# A nanobody against a bacterial thioredoxin family protein

The target, a bacterial thioredoxin family protein: MPTPRIELLWWPGCPSHPRAKTMLAEALREHGLDPERIEARQVLTLEEARAEAFVGSPTIRISGVDIAPPDDPTPALTCRLYFDRDGRPGPLPDPRDLRDALDRAISTA

The starting binder, a nanobody (VHH): EVQLVESGGGLVQPGGSLTLSCAASGFSSDNYWDAWYRQAPGKKRELVAAIAFNGTTTYMDSVKGRFTISRDNAKNSVYLQMNSLRAEDTAVYYCARIDFGPESTISWGQGTLVTVSS

A model of the two together, with the target as the first chain:
């Protein structure tokens, strides 16, 4: 099975990315994947955000697919608003949504 | 900590308009979203609209084109302009600030009632 591509895109104006990286690393270990494979990339300018289709920090992509696809795909240098499965807003995606995205990417091969 | 006070709710006819206001006071970081939520009787609280620090907005589908969220940074206030109101918009509307500082926090207002009836 091919190992899925793991991307973490982040903007330094938003302090949530270390917690996002920790959450992502934990989910990878649970799936037998190496957290060193996380491709972390910094997004600093709106031009870079447009080029990456970056809608806010942090963004996590598994095999090129956002784990929580945004309703508004407009590129932005901002903190991203996520919702957990209870509908509560926060700075990070629900860990269950991350795990489901990894399950799908692994089982698709 | 942030204190949020909503105002502007009331009784309005279908097709009418109403402006909700939310005055914020106290400390928050520079990294936050302000939002309006609503809760109708017997239903879960749902997001209506949100505005990010940089001005980026998002809306629930049923209010797009009818509602506009805005912010006045000088007054530390957030507004929801509601046009073309429908009976289904009847709810208690809550202002919220979602602060993405070192610890993420959410602050809620006490709510303001909007009733849309003929």
């Amino acid at each position: 099975m091919p190992t899925p591509r793991i991307e973490l895109l982040w903007w330094p104006g938003c302090p949530s990315h270390p917690r996002a990286k920790t959450m992502l690393a934990e989910a990878l270990r649970e799936h037998g994947l190496d957290p060193e494979r996380i491709e972390a990339r910094q997004v600093l300018t709106l031009e870079e955000a447009r080029a990456e289709a970056f809608v806010g920090s942090p963004t996590i992509r598994i095999s090129g697919v956002d784990i929580a696809p945004p309703d508004d795909p407009t590129p932005a240098l901002t903190c991203r608003l996520y919702f957990d499965r209870d509908g509560r807003p926060g700075p990070l995606p629900d860990p269950r949504d991350l795990r489901d995205a990894l399950d799908r990417a692994i089982s698709t091969a | 900590e942030v204190q949020l006070v909503e105002s502007g709710g009331g009784l309005v006819q279908p097709g009418g308009s109403l402006t909700l206001s939310c005055a914020a006071s106290g400390f928050s970081s520079d990294n936050y979203w302000d939002a309006w939520y609503r809760q109708a009787p017997g239903k879960k609280r749902e997001l209506v609209a949100a505005i990010a620090f940089n001005g980026t907005t998002t809306y629930m589908d049923s209010v797009k084109g009818r509602f506009t969220i805005s912010r006045d940074n000088a007054k530390n206030s957030v507004y929801l302009q509601m046009n073309s109101l429908r009976a289904e918009d009847t709810a208690v509307y809550y202002c919220a600030r979602i602060d993405f500082g070192p610890e993420s926090t959410i602050s809620w207002g006490q709510g303001t009632l909007v009733t849309v009836s003929s």

## The site

The nanobody faces a target surface made largely of loops, with Phe83, Pro89 and Gly90 contributed by strands. Of its three complementarity-determining regions (CDRs), CDR1 hydrogen-bonds to the target backbone at Gly13 and Cys79, and CDR2 does so at Leu77. CDR3 lies over target Cys79, Leu81 and Pro89 to Pro91, while the framework reaches target Phe83 and Pro89.

The structures and binding effects described here all come from computation, not measurement. Numbering runs sequentially along each chain and follows no antibody scheme. Every mutation is in the nanobody, and each mutant is compared with its parent, the best design up to that point. Only a predicted gain is carried forward.

## The CDR3 patch and the CDR2 edge

Phe100→Trp, in CDR3, is predicted to be damaging. The parent's phenyl ring rests against target Cys79, Leu81, Gly90 and Pro91, whereas the mutant cannot be placed reliably on the target. Tryptophan is also aromatic, so its greater size or different shape may be the difficulty.

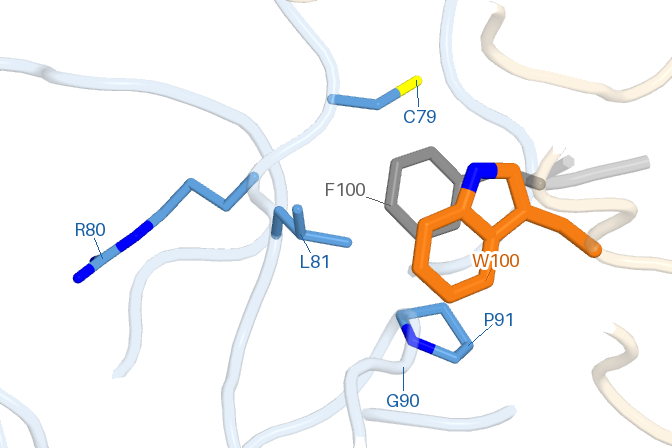
Phe100→Trp near target Cys79, Leu81 and Pro91, with the old side chain in gray, the new one in orange and target residues in blue. Each close-up shows one of several predicted models, with close polar atoms joined by dashes; the description keeps to bonds found in a majority of the models.

Asn54→Asp, in CDR2, gives a predicted loss. The parent's asparagine hydrogen-bonds to the backbone of target Leu77, and the mutant yields no dependable model of the complex. Aspartate has nearly the same shape, which suggests that gaining a negative charge or losing the amide donor is costly here.

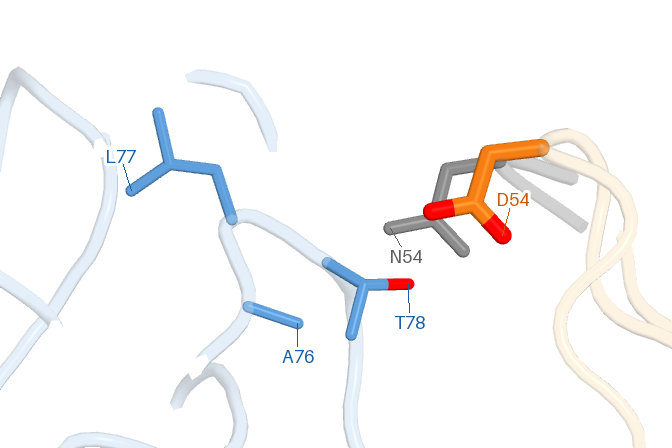
Asn54→Asp beside target Ala76, Leu77 and Thr78.

With Phe100→Asn, predicted affinity falls. A short polar amide replaces the CDR3 ring, and the binding geometry becomes uncertain. Asparagine is probably poor cover for the nonpolar surface around target Leu81 and Pro91.

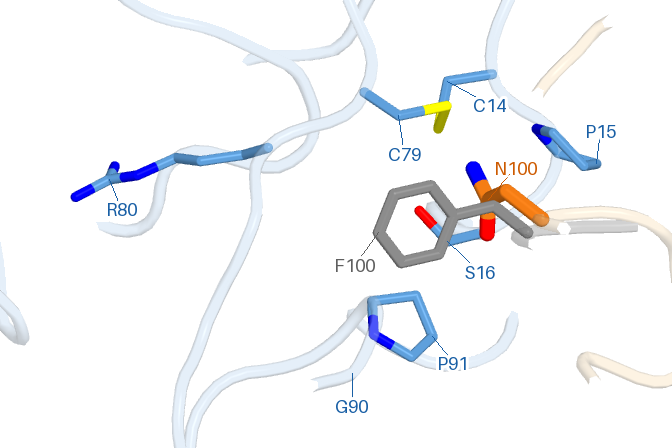
Phe100→Asn, laid onto the parent's pose, near target Pro15, Cys79 and Pro91.

Ser104→Arg, further along CDR3, is predicted to be tolerated. Arginine lies against target Pro91, as serine does. Elsewhere, binder Asn54 gains a hydrogen bond to target Thr78, while binder Asn31 lets go of target Gly13 and Cys79. These shifts may offset each other.

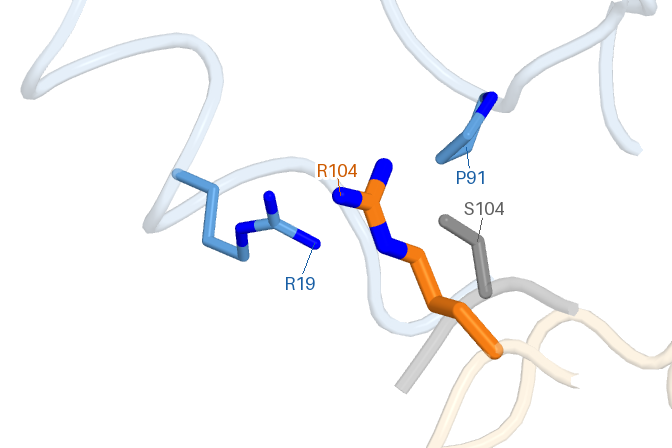
Ser104→Arg with target Arg19 and Pro91.

Ser104→Phe brings a large predicted gain. Where serine meets only target Pro91, the ring spreads across Pro89, Gly90 and Pro91, although binder Phe100 gives up its own contact with target Gly90. Proline rings and the unobstructed backbone of glycine suit a flat aromatic face, which plausibly explains the effect. This mutant becomes the parent.

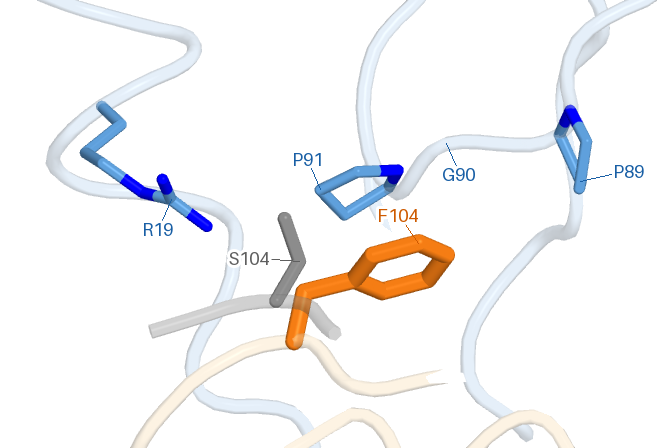
Ser104→Phe with target Arg19, Pro89, Gly90 and Pro91.

Phe100→Asp is predicted to be severely damaging. In the new parent, this CDR3 ring sits among target Cys79, Arg80, Leu81 and Pro91; with aspartate, no trustworthy arrangement emerges. Burying a carboxylate on a mostly nonpolar patch probably costs more than the nearby arginine could repay.

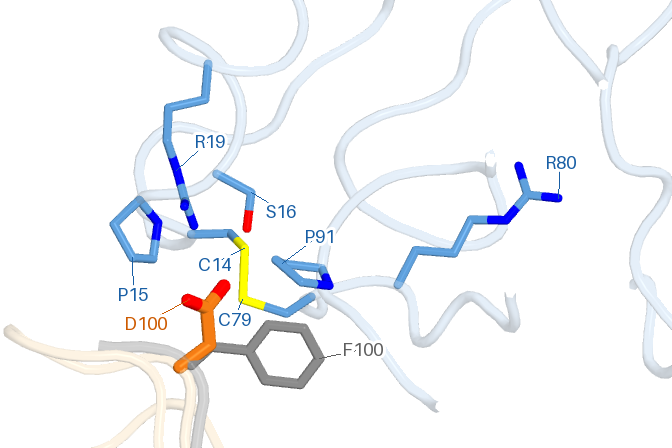
Phe100→Asp, superposed on the parent's pose, near target Cys79, Arg80 and Pro91.

## CDR2 opposite target Asp71, Thr78 and Phe83

Thr58→Asn + Tyr59→Phe leaves predicted affinity about the same. Both CDR2 positions only graze target Asp71 before and after, and the new asparagine also brushes target Phe83. Neither seems engaged closely enough for these modest changes to matter.

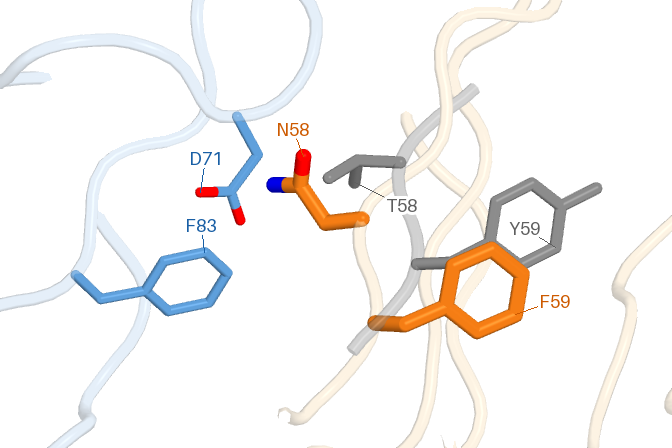
Thr58→Asn + Tyr59→Phe near target Asp71 and Phe83.

A predicted loss follows from Ala52→Val, also in CDR2. Either side chain makes only glancing contact with target Thr78. In the mutant, however, binder Trp33 loses its hydrogen bond to the backbone of target Cys79, and framework Leu47 leaves target Phe83. The branched side chain may crowd its neighbors and shift the fit.

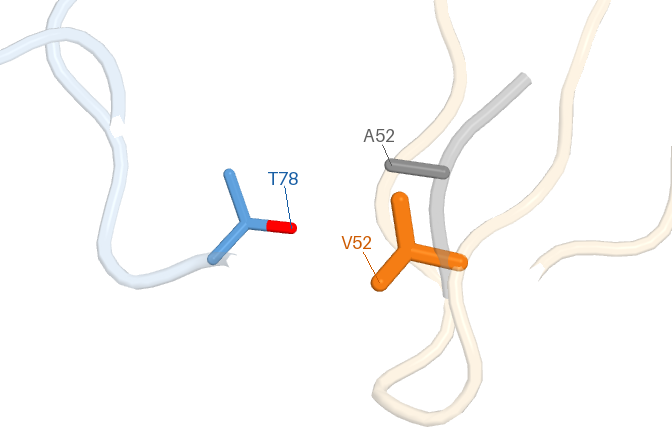
Ala52→Val beside target Thr78.

Thr58→Tyr is predicted to be advantageous. Threonine scarcely reaches target Asp71, but tyrosine settles against target Phe83. Its length and aromatic ring appear to allow packing that neither threonine nor asparagine supplies. Tyr58 joins Phe104 in the parent.

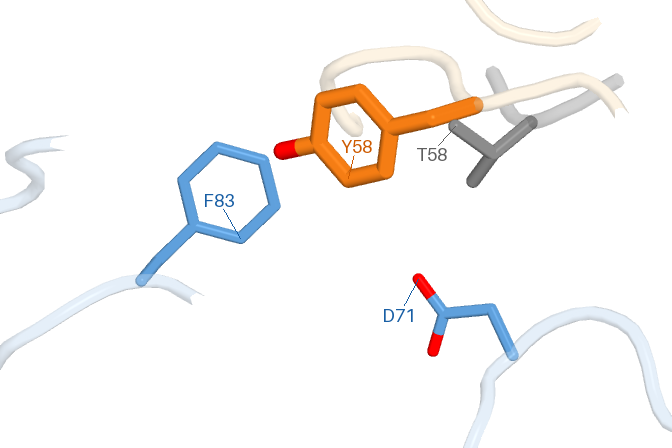
Thr58→Tyr with target Asp71 and Phe83.

## The target loop from Trp11 to Pro15

Asn31→Val, in CDR1, is predicted to be tolerated. Valine keeps the packing against target Cys79 but cannot make asparagine's hydrogen bond to the backbone of target Gly13. Binder Phe53 meanwhile comes to rest on target Trp11, which may compensate. The parent retains Asn31.

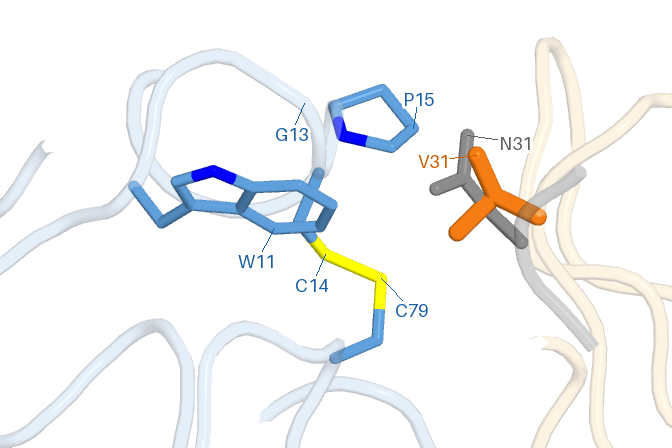
Asn31→Val near target Trp11, Gly13 and Cys79.

Predicted affinity falls with Asn31→Phe. The ring lies against target Gly13, but both the hydrogen bond and the contact with target Cys79 are gone. Since nonpolar valine is accepted here, bulk is a likelier cause than the loss of polarity.

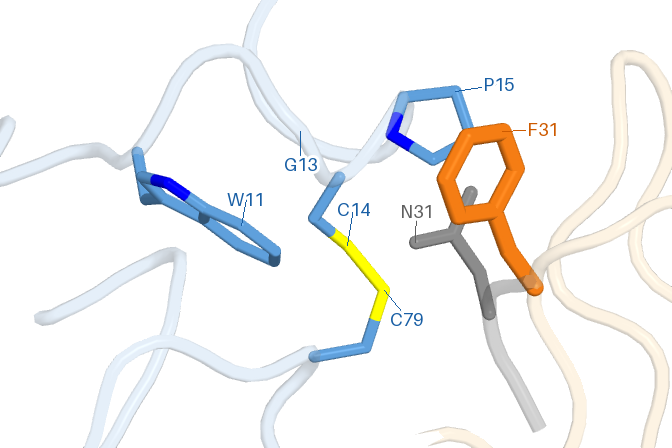
Asn31→Phe near target Gly13, Pro15 and Cys79.

Gly101→Leu, in CDR3, is predicted to be neutral. Leucine turns a marginal approach to target Pro15 into a packing contact, and the backbone of binder Thr57 gains a hydrogen bond to target Asp72. Why these additions bring no benefit is not evident from the contacts.

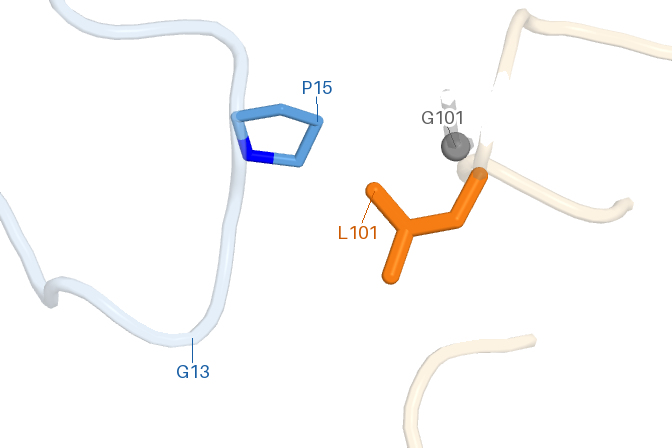
Gly101→Leu with target Gly13 and Pro15.

## The target surface from Cys79 to Pro91

Ala50→Gly + Phe104→Leu produces a large predicted loss. In CDR2, glycine gives up alanine's light touch on target Leu81. In CDR3, leucine holds target Gly90 and Pro91 but not Pro89. Binder Phe100 also leaves target Arg80, while binder Phe53 gains target Trp11. Reduced coverage of the prolines and a looser CDR2 could both contribute, and this mutant cannot separate them.

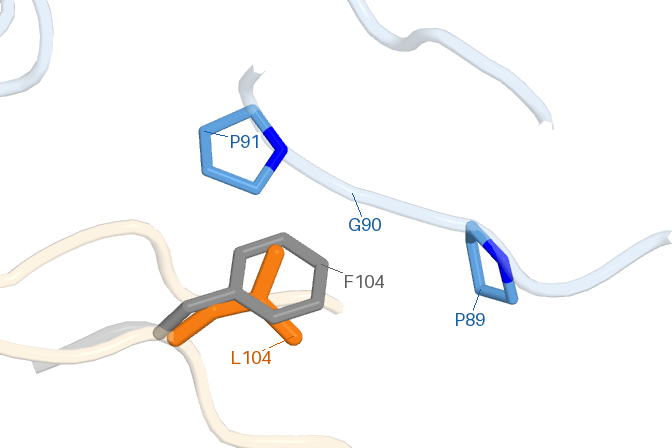
Phe104→Leu with target Pro89, Gly90 and Pro91.

With Phe104→Ser, predicted affinity falls sharply. Restoring the starting residue removes this position's packing against target Pro89 and Gly90, leaving Pro91. Binder Asn31, Ile98 and Phe100 pick up target Pro15, Pro89 and Gly90, respectively, but these scattered contacts apparently cannot replace a ring spanning the patch.

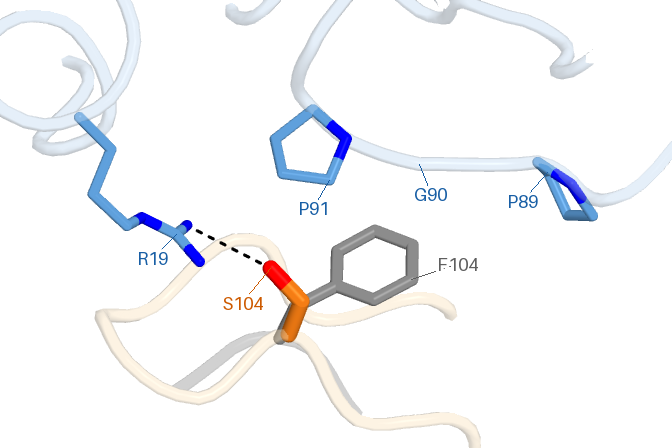
Phe104→Ser with target Arg19, Pro89, Gly90 and Pro91.

Trp33→Pro, in CDR1, is predicted to be highly damaging. Tryptophan both hydrogen-bonds to the backbone of target Cys79 and leans on target Leu81. Proline makes no lasting contact, and binder Asn31 also disengages from target Gly13 and Cys79. Besides lacking a donor and a broad ring, proline restricts the backbone and may distort the loop.

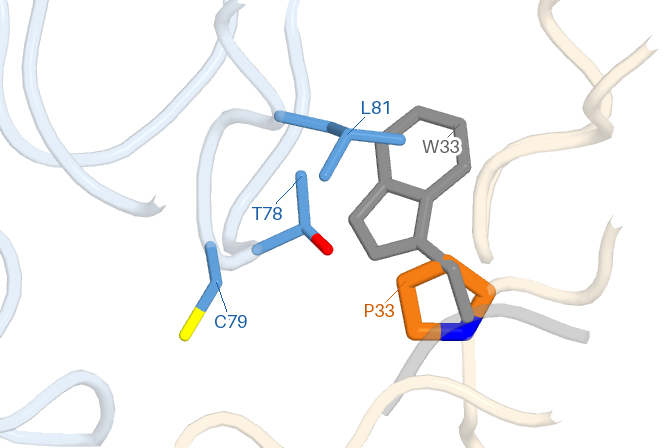
Trp33→Pro near target Thr78, Cys79 and Leu81.

## CDR2 and the neighboring loops

Predicted affinity rises with Asn54→Ser. In this parent, asparagine only skims target Ala76, Leu77 and Thr78, and serine does likewise, so the contacts do not explain the gain. A small, uncharged polar residue may simply sit more easily beside this loop. Ser54 is carried forward.

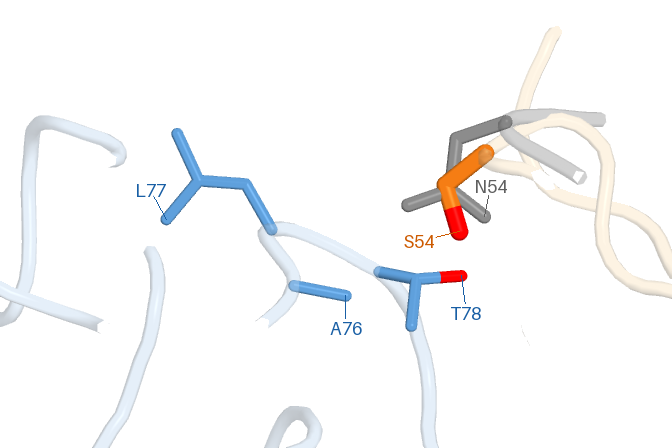
Asn54→Ser beside target Ala76, Leu77 and Thr78.

Ser54→Gly + Ile98→Arg gives a large predicted loss. The parent's Ser54 lies lightly along target Ala76 to Thr78, and its Ile98, in CDR3, presses against target Leu81. The mutant's placement is too uncertain to assign contacts. A charge beside that leucine, extra flexibility in CDR2, or both could be responsible.

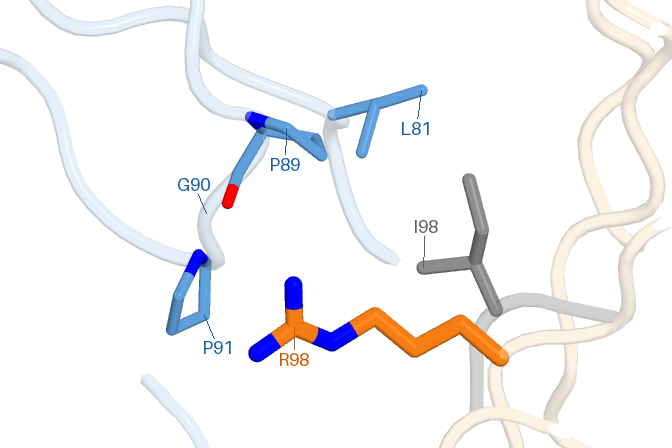
Ile98→Arg, laid onto the parent's pose, near target Leu81, Pro89, Gly90 and Pro91.

Ala52→Thr is predicted to be strongly damaging. The faint contact with target Thr78 persists, but target Cys79 loses its packing with binder Asn31 and its backbone hydrogen bond with binder Trp33. A salt bridge between framework Lys64 and target Asp71 also breaks. Threonine and valine both branch at the β-carbon and both cost the Trp33 bond, suggesting a shortage of room at position 52.

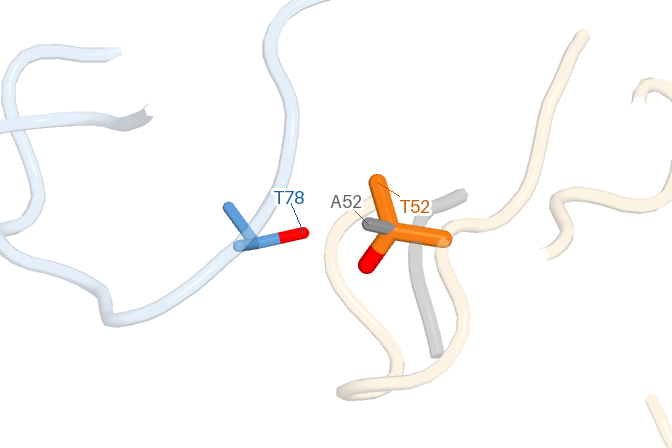
Ala52→Thr beside target Thr78.

Asn31→Val + Phe53→Leu yields a predicted gain. In CDR1, valine again keeps target Cys79 and forgoes the bond to target Gly13. In CDR2, neither phenylalanine nor leucine touches the target consistently, so the contacts offer no clear explanation. Valine alone is neutral in an earlier parent, which hints at a role for leucine or the combination, but leucine is not tested alone. Both mutations are kept.

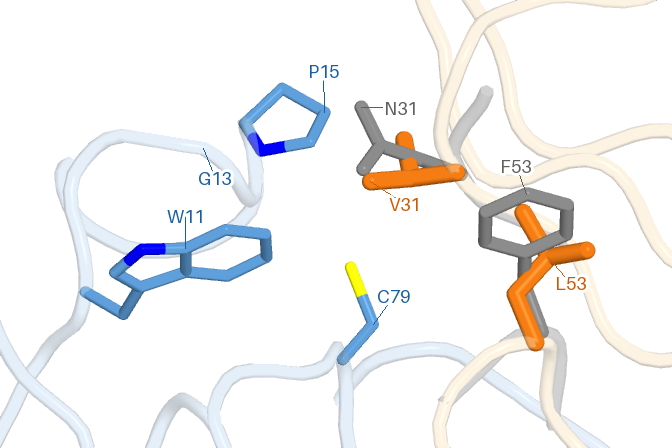
Asn31→Val + Phe53→Leu near target Trp11, Gly13, Pro15 and Cys79.

## The whole interface

The best design overall carries Asn31→Val + Phe53→Leu + Asn54→Ser + Thr58→Tyr + Ser104→Phe. It shows a large predicted gain over the starting nanobody, and its interface is modelled with confidence.

Its sequence: EVQLVESGGGLVQPGGSLTLSCAASGFSSDVYWDAWYRQAPGKKRELVAAIALSGTTYYMDSVKGRFTISRDNAKNSVYLQMNSLRAEDTAVYYCARIDFGPEFTISWGQGTLVTVSS

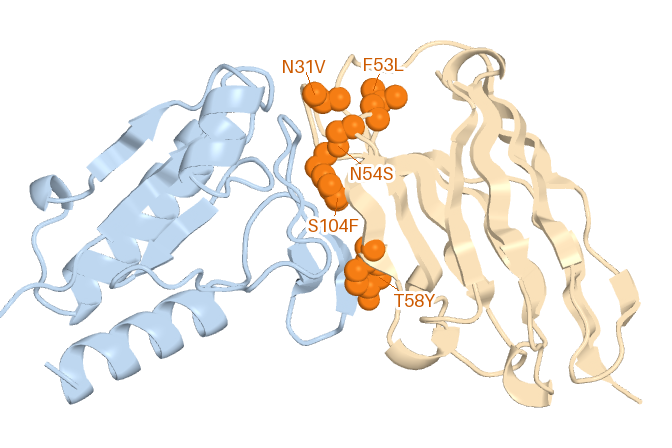
The final complex, with the target in pale blue, the binder in pale orange and the side chains that differ from the start as orange spheres.

The predictions favor a binder that covers the target's nonpolar surface with well-fitted aromatic rings. Binder Phe104 spans target Pro89 to Pro91, binder Phe100 sits among target Cys79, Arg80, Leu81 and Pro91, and binder Tyr58 reaches target Phe83 and Asp71. Binder Trp33 adds a hydrogen bond to the backbone of target Cys79 and shares target Leu81 with binder Ile98. Around this core, the final model places binder Leu47 on target Phe83, binder Thr56 and Thr57 at target Asp72, and binder Lys64 in a salt bridge with target Asp71, though none of these is tested by mutation.

Elsewhere in the binder, the predictions favor compact side chains: alanine at 52, serine at 54, and valine at 31 when paired with leucine at 53. They disfavor a larger ring or a small polar or acidic residue at 100, β-branching at 52, aspartate at 54, phenylalanine at 31, proline at 33, and giving up the ring at 104.